# Mutating a helical minibinder against dihydrofolate reductase

The target, a dihydrofolate reductase from Bacteroidales: MTKISMIVAIDENNAIGKDNQMLCHLPNDLKYFKTTTLGHTVIMGRKTYESLPNGALPNRRNIVLSRKEGLKLDKCEVFSTLAEVKKAIEGEDKVFIMGGATLYNDCLDSSDELYITYIYHAFEEADTFFPKIDTNVWKEISRTENKADEKNQYDHSFVVYQKQ

The starting design, an 81-residue minibinder: MTPEERAARVERLYDEATLLAVKYEREFEARLEASGLGEEEIRKARREMQKFMISVSGAFLGDPVDELEAFIVEVRAKLAQ

Predicted structure:
């Protein structure tokens, strides 16, 4: 059975974005994201795809969910329903949902793992949020603590949750 | 160039771009604090700087050596002003 994982960075208020962009430049998180998802299928909404500067992410199977008819995106597979996506990923070991907020909200209850980066800062004027993580449902199975440094402005943690 | 050599080059460029962008952000914040601008103008300016810092992240995701090199040239020009 394909493991459905979500990957996201959130601030102290569960914020994930502002003006269709990431909250901050955090190199450790981006390196973590690349290493974690490389070689796997990534699943995203159309707005998240449009936020990518160079289109499809290299060395990963890119799936974009969009209800826009006839949409074709270079080096991507486009589907209009989650049912179509679930069929398309049959036989894979693990896939990553990488946003945005609508997709996170729609898929949280059916996901098996959460890869959460906690950024220990509250960003002003955030407009997009990750759903509340119920720790009665989600068990923390690993945690890596990272201090702010010359390149990474904020303390942050990489946390993996598994559904109980 | 092997895939490993390319990956290492991309990481070095990203590290350099990040350090330059952080330096630029610090200088920008110092100017902003000395500016005498009102709270709303300061908030707007910080939002634009935040977008600039995030653009470094966007360049990294695509594995684009040329984009990272161009970004470094741009930031060095901004620092020279």
């Amino acid at each position: 059975m394909t493991k459905i994982s979500m990957i996201v960075a959130i601030d102290e208020n569960n914020a994930i974005g502002k003006d269709n962009q990431m909250l901050c430049h955090l190199p450790n998180d981006l390196k973590y994201f690349k290493t974690t998802t490389l070689g796997h299928t990534v699943i995203m909404g159309r707005k998240t795809y449009e936020s990518l500067p160079n289109g499809a992410l290299p060395n990963r199977r890119n799936i974009v969910l969009s209800r826009k008819e006839g949409l074709k995106l270079d080096k991507c597979e486009v589907f209009s329903t989650l049912a179509e996506v679930k069929k398309a990923i049959e036989g894979e070991d693990k896939v990553f949902i990488m946003g945005g907020a609508t997709l996170y909200n729609d898929c949280l209850d059916s996901s098996d793992e959460l890869y959460i980066t906690y950024i220990y800062h509250a960003f002003e004027e955030a407009d997009t949020f990750f759903p509340k993580i119920d720790t009665n449902v989600w068990k923390e199975i690993s945690r890596t603590e990272n201090k702010a440094d010359e390149k990474n402005q904020y303390d942050h943690s990489f946390v993996v949750y598994q559904k109980q | 160039m092997t895939p490993e050599e390319r990956a290492a080059r991309v990481e070095r460029l990203y590290d350099e771009a990040t350090l330059l962008a952080v330096k630029y952000e610090r200088e920008f914040e110092a100017r902003l604090e000395a500016s005498g601008l009102g709270e709303e103008e300061i908030r707007k300016a910080r939002r634009e700087m935040q977008k600039f810092m995030i653009s470094v992240s966007g360049a990294f995701l695509g594995d684009p050596v040329d984009e990272l090199e161009a970004f470094i040239v741009e930031v060095r020009a901004k620092l020279a002003q």

The site combined a target helix, carrying P27, L30, K31, F33 and K34, with nearby loops carrying H25, N54, E150 and K151. The binder's helix 1 lay against the target's H25, P27, K31 and K151, while helix 2 ran past H25 toward L30, F33 and K34. A short loop led into helix 3, which reached the target's N54.

All structures here, and all judgments of whether binding rose, fell or held, came from computation rather than measurement. Each trial was compared with the baseline, the best design up to that point.

## Helix 1 and the target's K151

Trial 1 combined L19K in helix 1 with D63I in the loop, and appeared in the predictions to compromise binding. The binder's L19 had rested against the target's E150 and K151, while D63 had only grazed the target's P58. The mutant could not be placed reliably, so its contacts were unknown. A lysine might pair with E150 but could also be repelled by K151, and isoleucine removed a charge from the loop. Neither mutation could be blamed alone, and both were dropped.

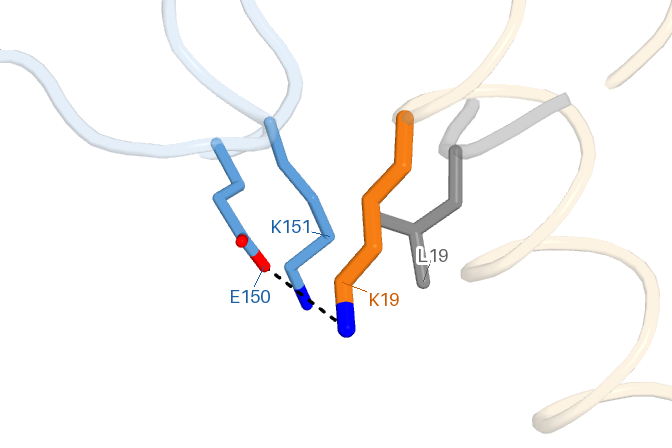
L19K on the binder near the target's E150 and K151, with the old side chain gray, the new one orange and target residues blue. These views use one predicted model apiece and draw its polar contacts as dashes; the text counts only contacts that most of the models share.

Trial 2 applied E11D and T18V to helix 1, a pair computed to be about binding-neutral. The shorter aspartate only brushed the target's K31, which E11 had leaned against. Valine kept threonine's contact with the target's P27 and K151 but, lacking a hydroxyl, lost the hydrogen bond to H25. Elsewhere, the backbone of the binder's F60 gained a hydrogen bond to the target's K34, while several other contacts lapsed. The even result suggested that the threonine's hydrogen bond was dispensable. The baseline stayed.

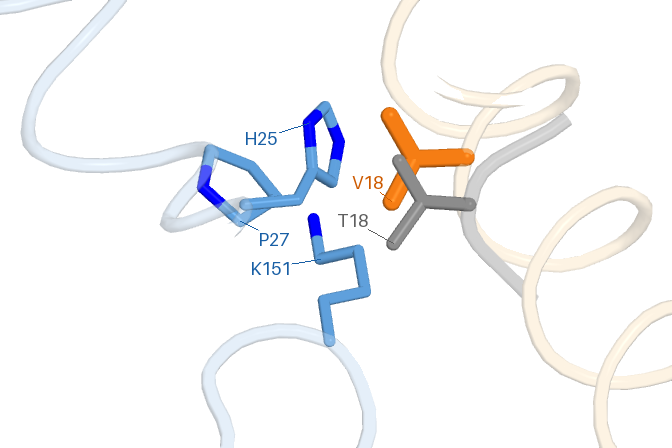
T18V on the binder beside the target's H25, P27 and K151.

## Helix 2 and the adjoining helix 3

In trial 3, under the helix 2 mutation S57E, interaction with the target was predicted to be favoured. Serine had hydrogen-bonded to the target's H25 and touched L30. Glutamate did both and also laid its longer side chain against H25, which probably made for a snugger fit. The surroundings shifted too: the binder's Y14 lost contact with H25 and T18 lost its hydrogen bond there, while Q50 bonded to the target's Q21 and the F60 backbone to K34. S57E entered the baseline.

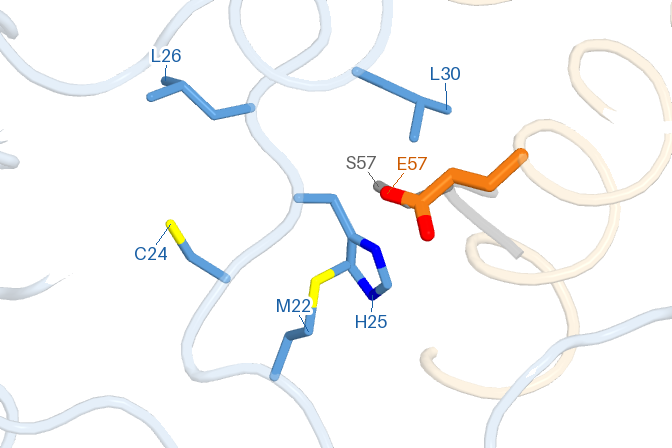
S57E on the binder among the target's M22, C24, H25, L26 and L30.

Trial 4 placed Q50E and L61Y in helix 2, and predicted affinity fell far below the baseline. The binder's Q50 had hydrogen-bonded to the target's Q21, and L61 had nestled against the target's L30, F33 and L57. No dependable complex emerged. Tyrosine may have been too large and polar for that hydrophobic patch, although this trial could not separate its effect from that of the new charge. The pair was discarded.

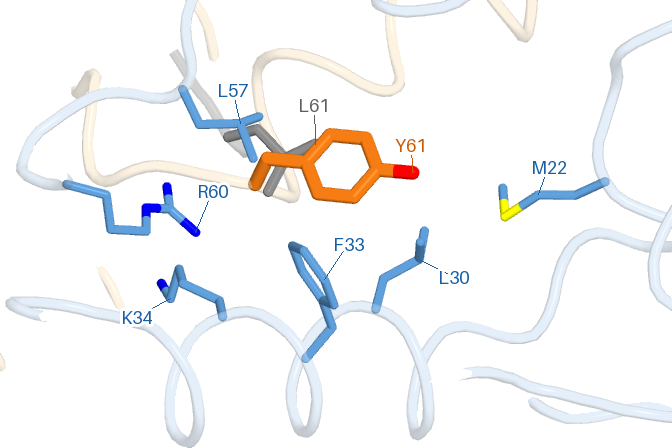
L61Y on the binder among the target's M22, L30, F33, K34, L57 and R60.

Carrying G58M and L61Y, the binder of trial 5 was expected to attach much less firmly. Its G58, in helix 2, had made a backbone hydrogen bond to the target's N54, next to the hydrophobic contacts of L61. Again the binding arrangement was uncertain. Both mutations added bulk close to the target, so crowding was a plausible cause, and neither was kept.

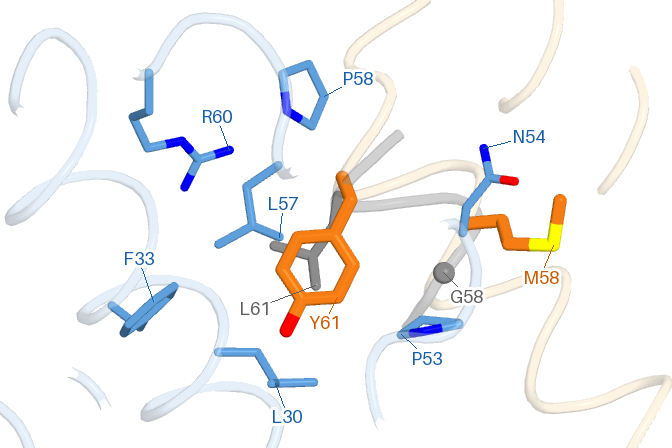
L61Y and G58M on the binder, with the target's L30, F33, P53, N54, L57, P58 and R60.

Trial 6 made E67Q in helix 3, which appeared to be neutral in the calculations. In the baseline, glutamate made only glancing contact with the target's N54, and glutamine did the same. The charge at this peripheral position seemed to matter little, and the baseline was unchanged.

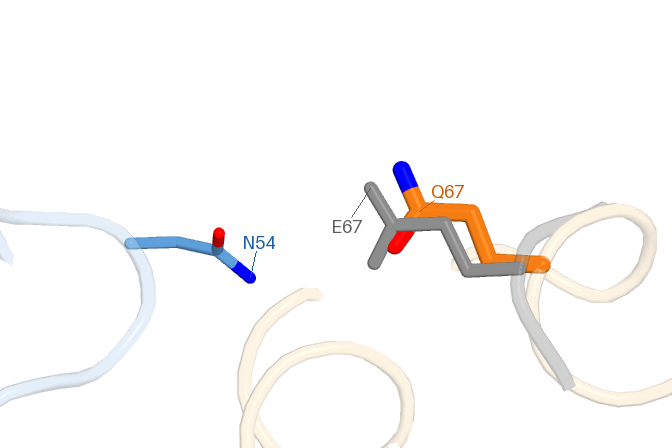
E67Q on the binder near the target's N54.

Trial 7 applied G58M alone, and it strongly disfavoured modelled binding. Where the binder's glycine had bonded through its backbone to the target's N54, methionine left no trustworthy placement at all. Glycine's lack of a side chain probably let helix 2 sit close to this target loop. G58M was rejected, and since it was enough to account for trial 5, that trial said little about L61Y.

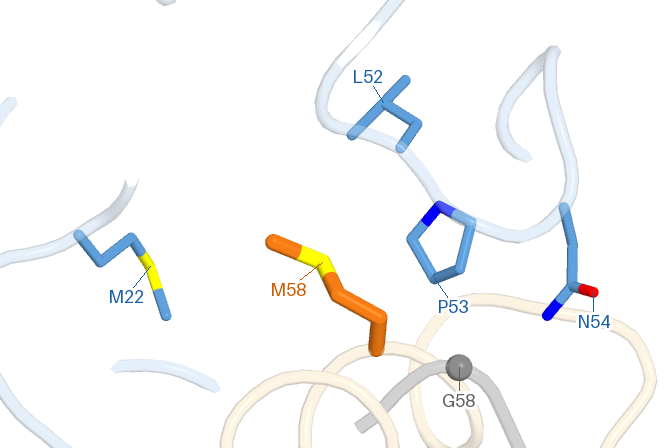
G58M on the binder beside the target's M22, L52, P53 and N54.

## Around the target's H25 and K151

In trial 8, with T18F in helix 1 and Q50E in helix 2, the computed interaction was favoured. Phenylalanine kept threonine's contacts with the target's P27 and K151 and extended to H25. Glutamate traded glutamine's hydrogen bond to the target's Q21 for one to H25, and lay against that residue as well. The binder's D15 lost its salt bridge to the target's K151 but stayed in contact.

An aromatic ring suits the flat surfaces of histidine and proline, and a carboxylate can accept a hydrogen bond from histidine, so either mutation could have helped. Both joined the baseline. That Q50E was tolerated here also pointed to L61Y as the likelier problem in trial 4.

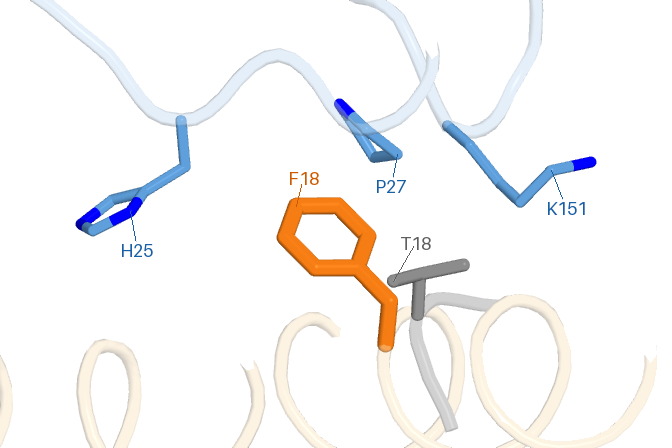
T18F on the binder beside the target's H25, P27 and K151.

Trial 9 introduced V22L in helix 1 and S55K in helix 2, and predicted affinity increased over the baseline. Valine had made no lasting contact, whereas the longer leucine just reached the target's E150 and K151. The binder's position 55 stayed clear of the target as either serine or lysine. So small a change in contacts did not explain the gain well, though both new residues generally favour helices more than those they replaced. Both were carried forward.

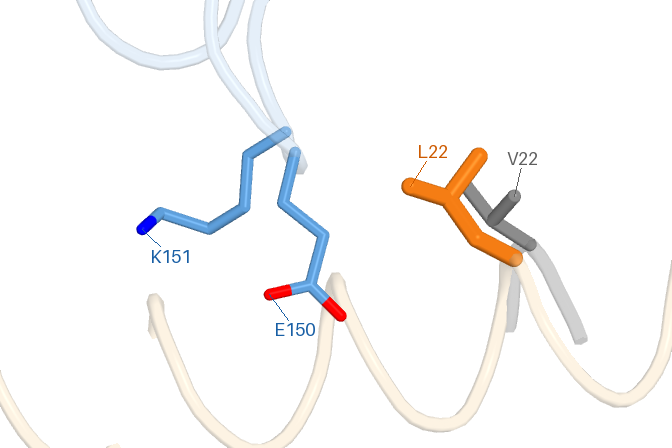
V22L on the binder near the target's E150 and K151.

## The end of helix 2 and the following loop

Carrying G62L at the end of helix 2, P64S in the loop and E67Q in helix 3, the binder of trial 10 was predicted to attach more firmly. Glycine had scarcely met the target's P58, but leucine settled against both P58 and N54. The binder's S64 and Q67 gave up their predecessors' faint contacts with the target's K34 and N54, respectively. Meanwhile, the binder's D63 formed a salt bridge with K34, and G58 lost its backbone hydrogen bond to N54.

Leucine may have filled open space, and removing proline may have let the loop turn D63 toward the lysine. E67Q had been neutral alone, but the credit could not be divided with certainty. All three mutations entered the baseline.

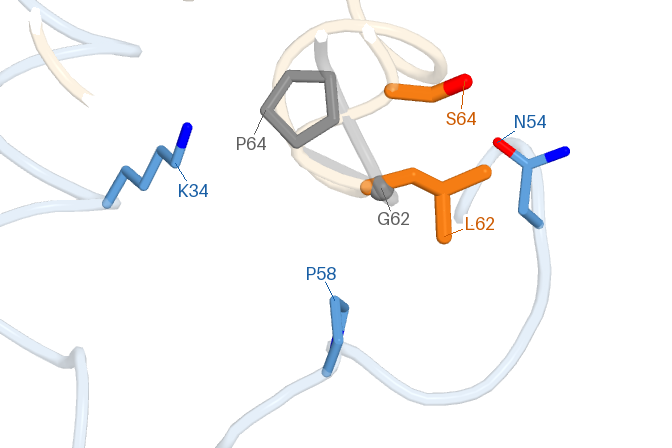
G62L and P64S on the binder, with the target's K34, N54 and P58.

Trial 11 made the loop mutation D63Y, which appeared to compromise modelled binding severely. Aspartate's salt bridge with the target's K34 gave way to a marginal tyrosine contact. The binder's L61 also lost touch with the target's P53, and a restored bridge between the binder's D15 and the target's K151 did not make up the difference. The likeliest reading was that K34 needed a negatively charged partner here. D63 was retained.

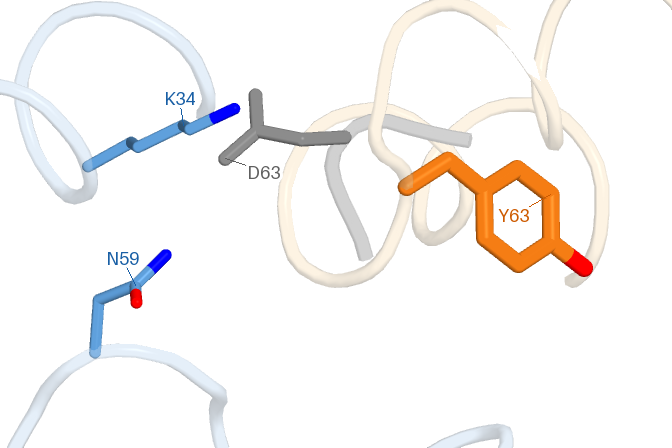
D63Y on the binder near the target's K34 and N59.

Trial 12 applied A59M in helix 2 and D63L in the loop, which together heavily disfavoured predicted binding. The binder's A59 had only skimmed the target's N54, while D63 had paired with K34. The mutant had no well-defined position on the target. Leucine could not form the salt bridge, consistent with trial 11, but the larger methionine might also have contributed. Both were dropped.

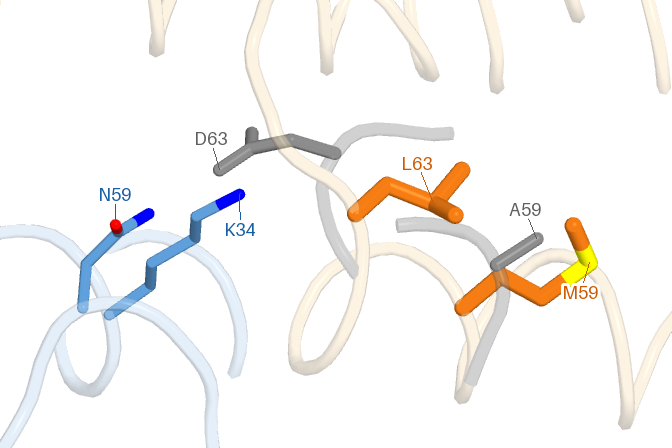
D63L and A59M on the binder, with the target's K34 and N59.

## The faces of helices 1 and 2

In trial 13, under Y14I in helix 1 and E57L in helix 2, the computed interaction was strongly disfavoured. The binder's Y14 had covered the target's P27 and K31, and E57 had hydrogen-bonded to H25 while touching L30. No convincing complex was obtained. Isoleucine lacks tyrosine's broad ring, and leucine cannot make the hydrogen bond that both serine and glutamate had supplied. Either loss could have been responsible, and the baseline stood.

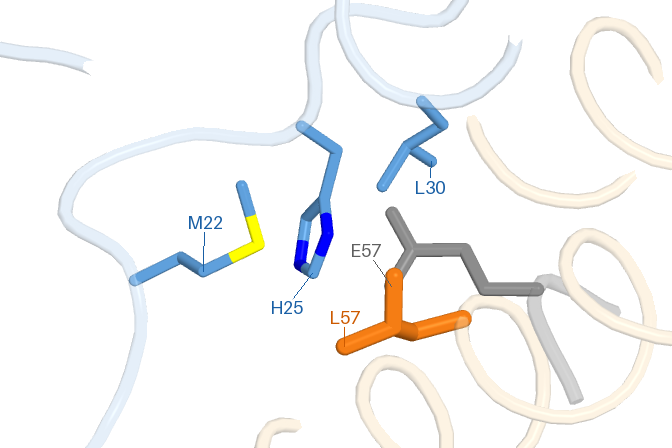
E57L on the binder beside the target's M22, H25 and L30.

Trial 14 placed I54S in helix 2, and predicted affinity roughly matched the baseline. Isoleucine had rested on the target's P53, whereas serine only lightly touched P53 and H25. That hydrophobic contact apparently contributed little, but with no gain from the mutation, I54 stayed.

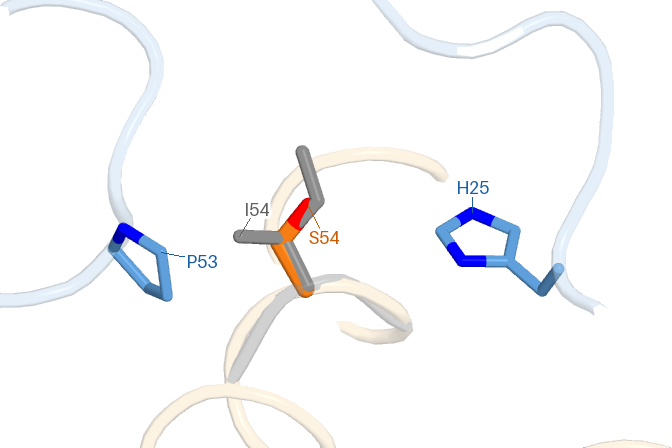
I54S on the binder near the target's H25 and P53.

Carrying E11R in helix 1 and G58F in helix 2, the binder of trial 15 was expected to attach far less firmly. Arginine lost glutamate's slight contact with the target's K31, a residue of like charge. Phenylalanine pressed against the target's L52 and P53, where glycine had only grazed P53 and N54, and the binder's L61 lost its contact with P53. The ring may have wedged the helix away despite making contacts of its own. That would agree with G58M, although E11R could have shared the blame. Neither was kept.

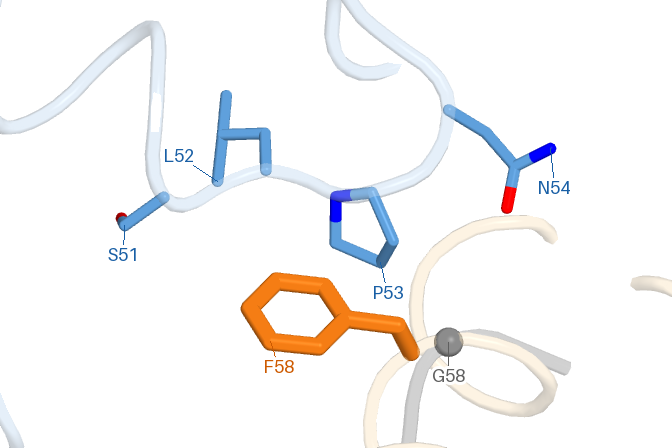
G58F on the binder among the target's S51, L52, P53 and N54.

## The interface as a whole

The best design overall was the one from trial 10: MTPEERAARVERLYDEAFLLALKYEREFEARLEASGLGEEEIRKARREMEKFMIKVEGAFLLDSVDQLEAFIVEVRAKLAQ

It carried T18F, V22L, Q50E, S55K, S57E, G62L, P64S and E67Q. Its predicted binding was far better than that of the starting design, and its interface was modelled with confidence.

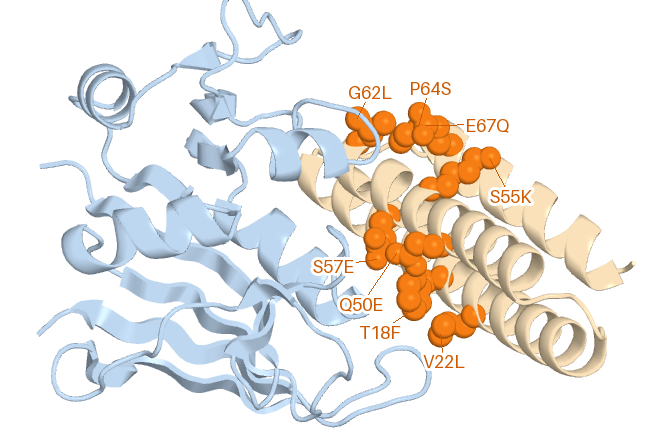
The whole final complex, with the target pale blue, the binder pale orange and side chains that differ from the start as orange spheres.

The predictions favoured surrounding the target's H25 with hydrogen-bonding glutamates at binder positions 50 and 57, alongside F18 and M53. On helix 1, they favoured aromatic rings at 14 and 18 over the target's P27, an acidic D15 paired with K31, and leucines at 19 and 22 toward K151. At the end of helix 2, the binder's F60 and L61 covered the target's L30, and L62 met N54 and P58. In the loop, an aspartate at 63 to pair with the target's K34 was among the best-supported preferences, while binder positions 54 and 67 tolerated the substitutions tried.

The clearest things to avoid, according to the predictions, were bulk in place of the binder's G58 and loss of the negative charge at 63. Tyrosine at 61, lysine at 19, isoleucine at 14 and leucine at 57 also warranted caution, though each was tried only alongside another mutation.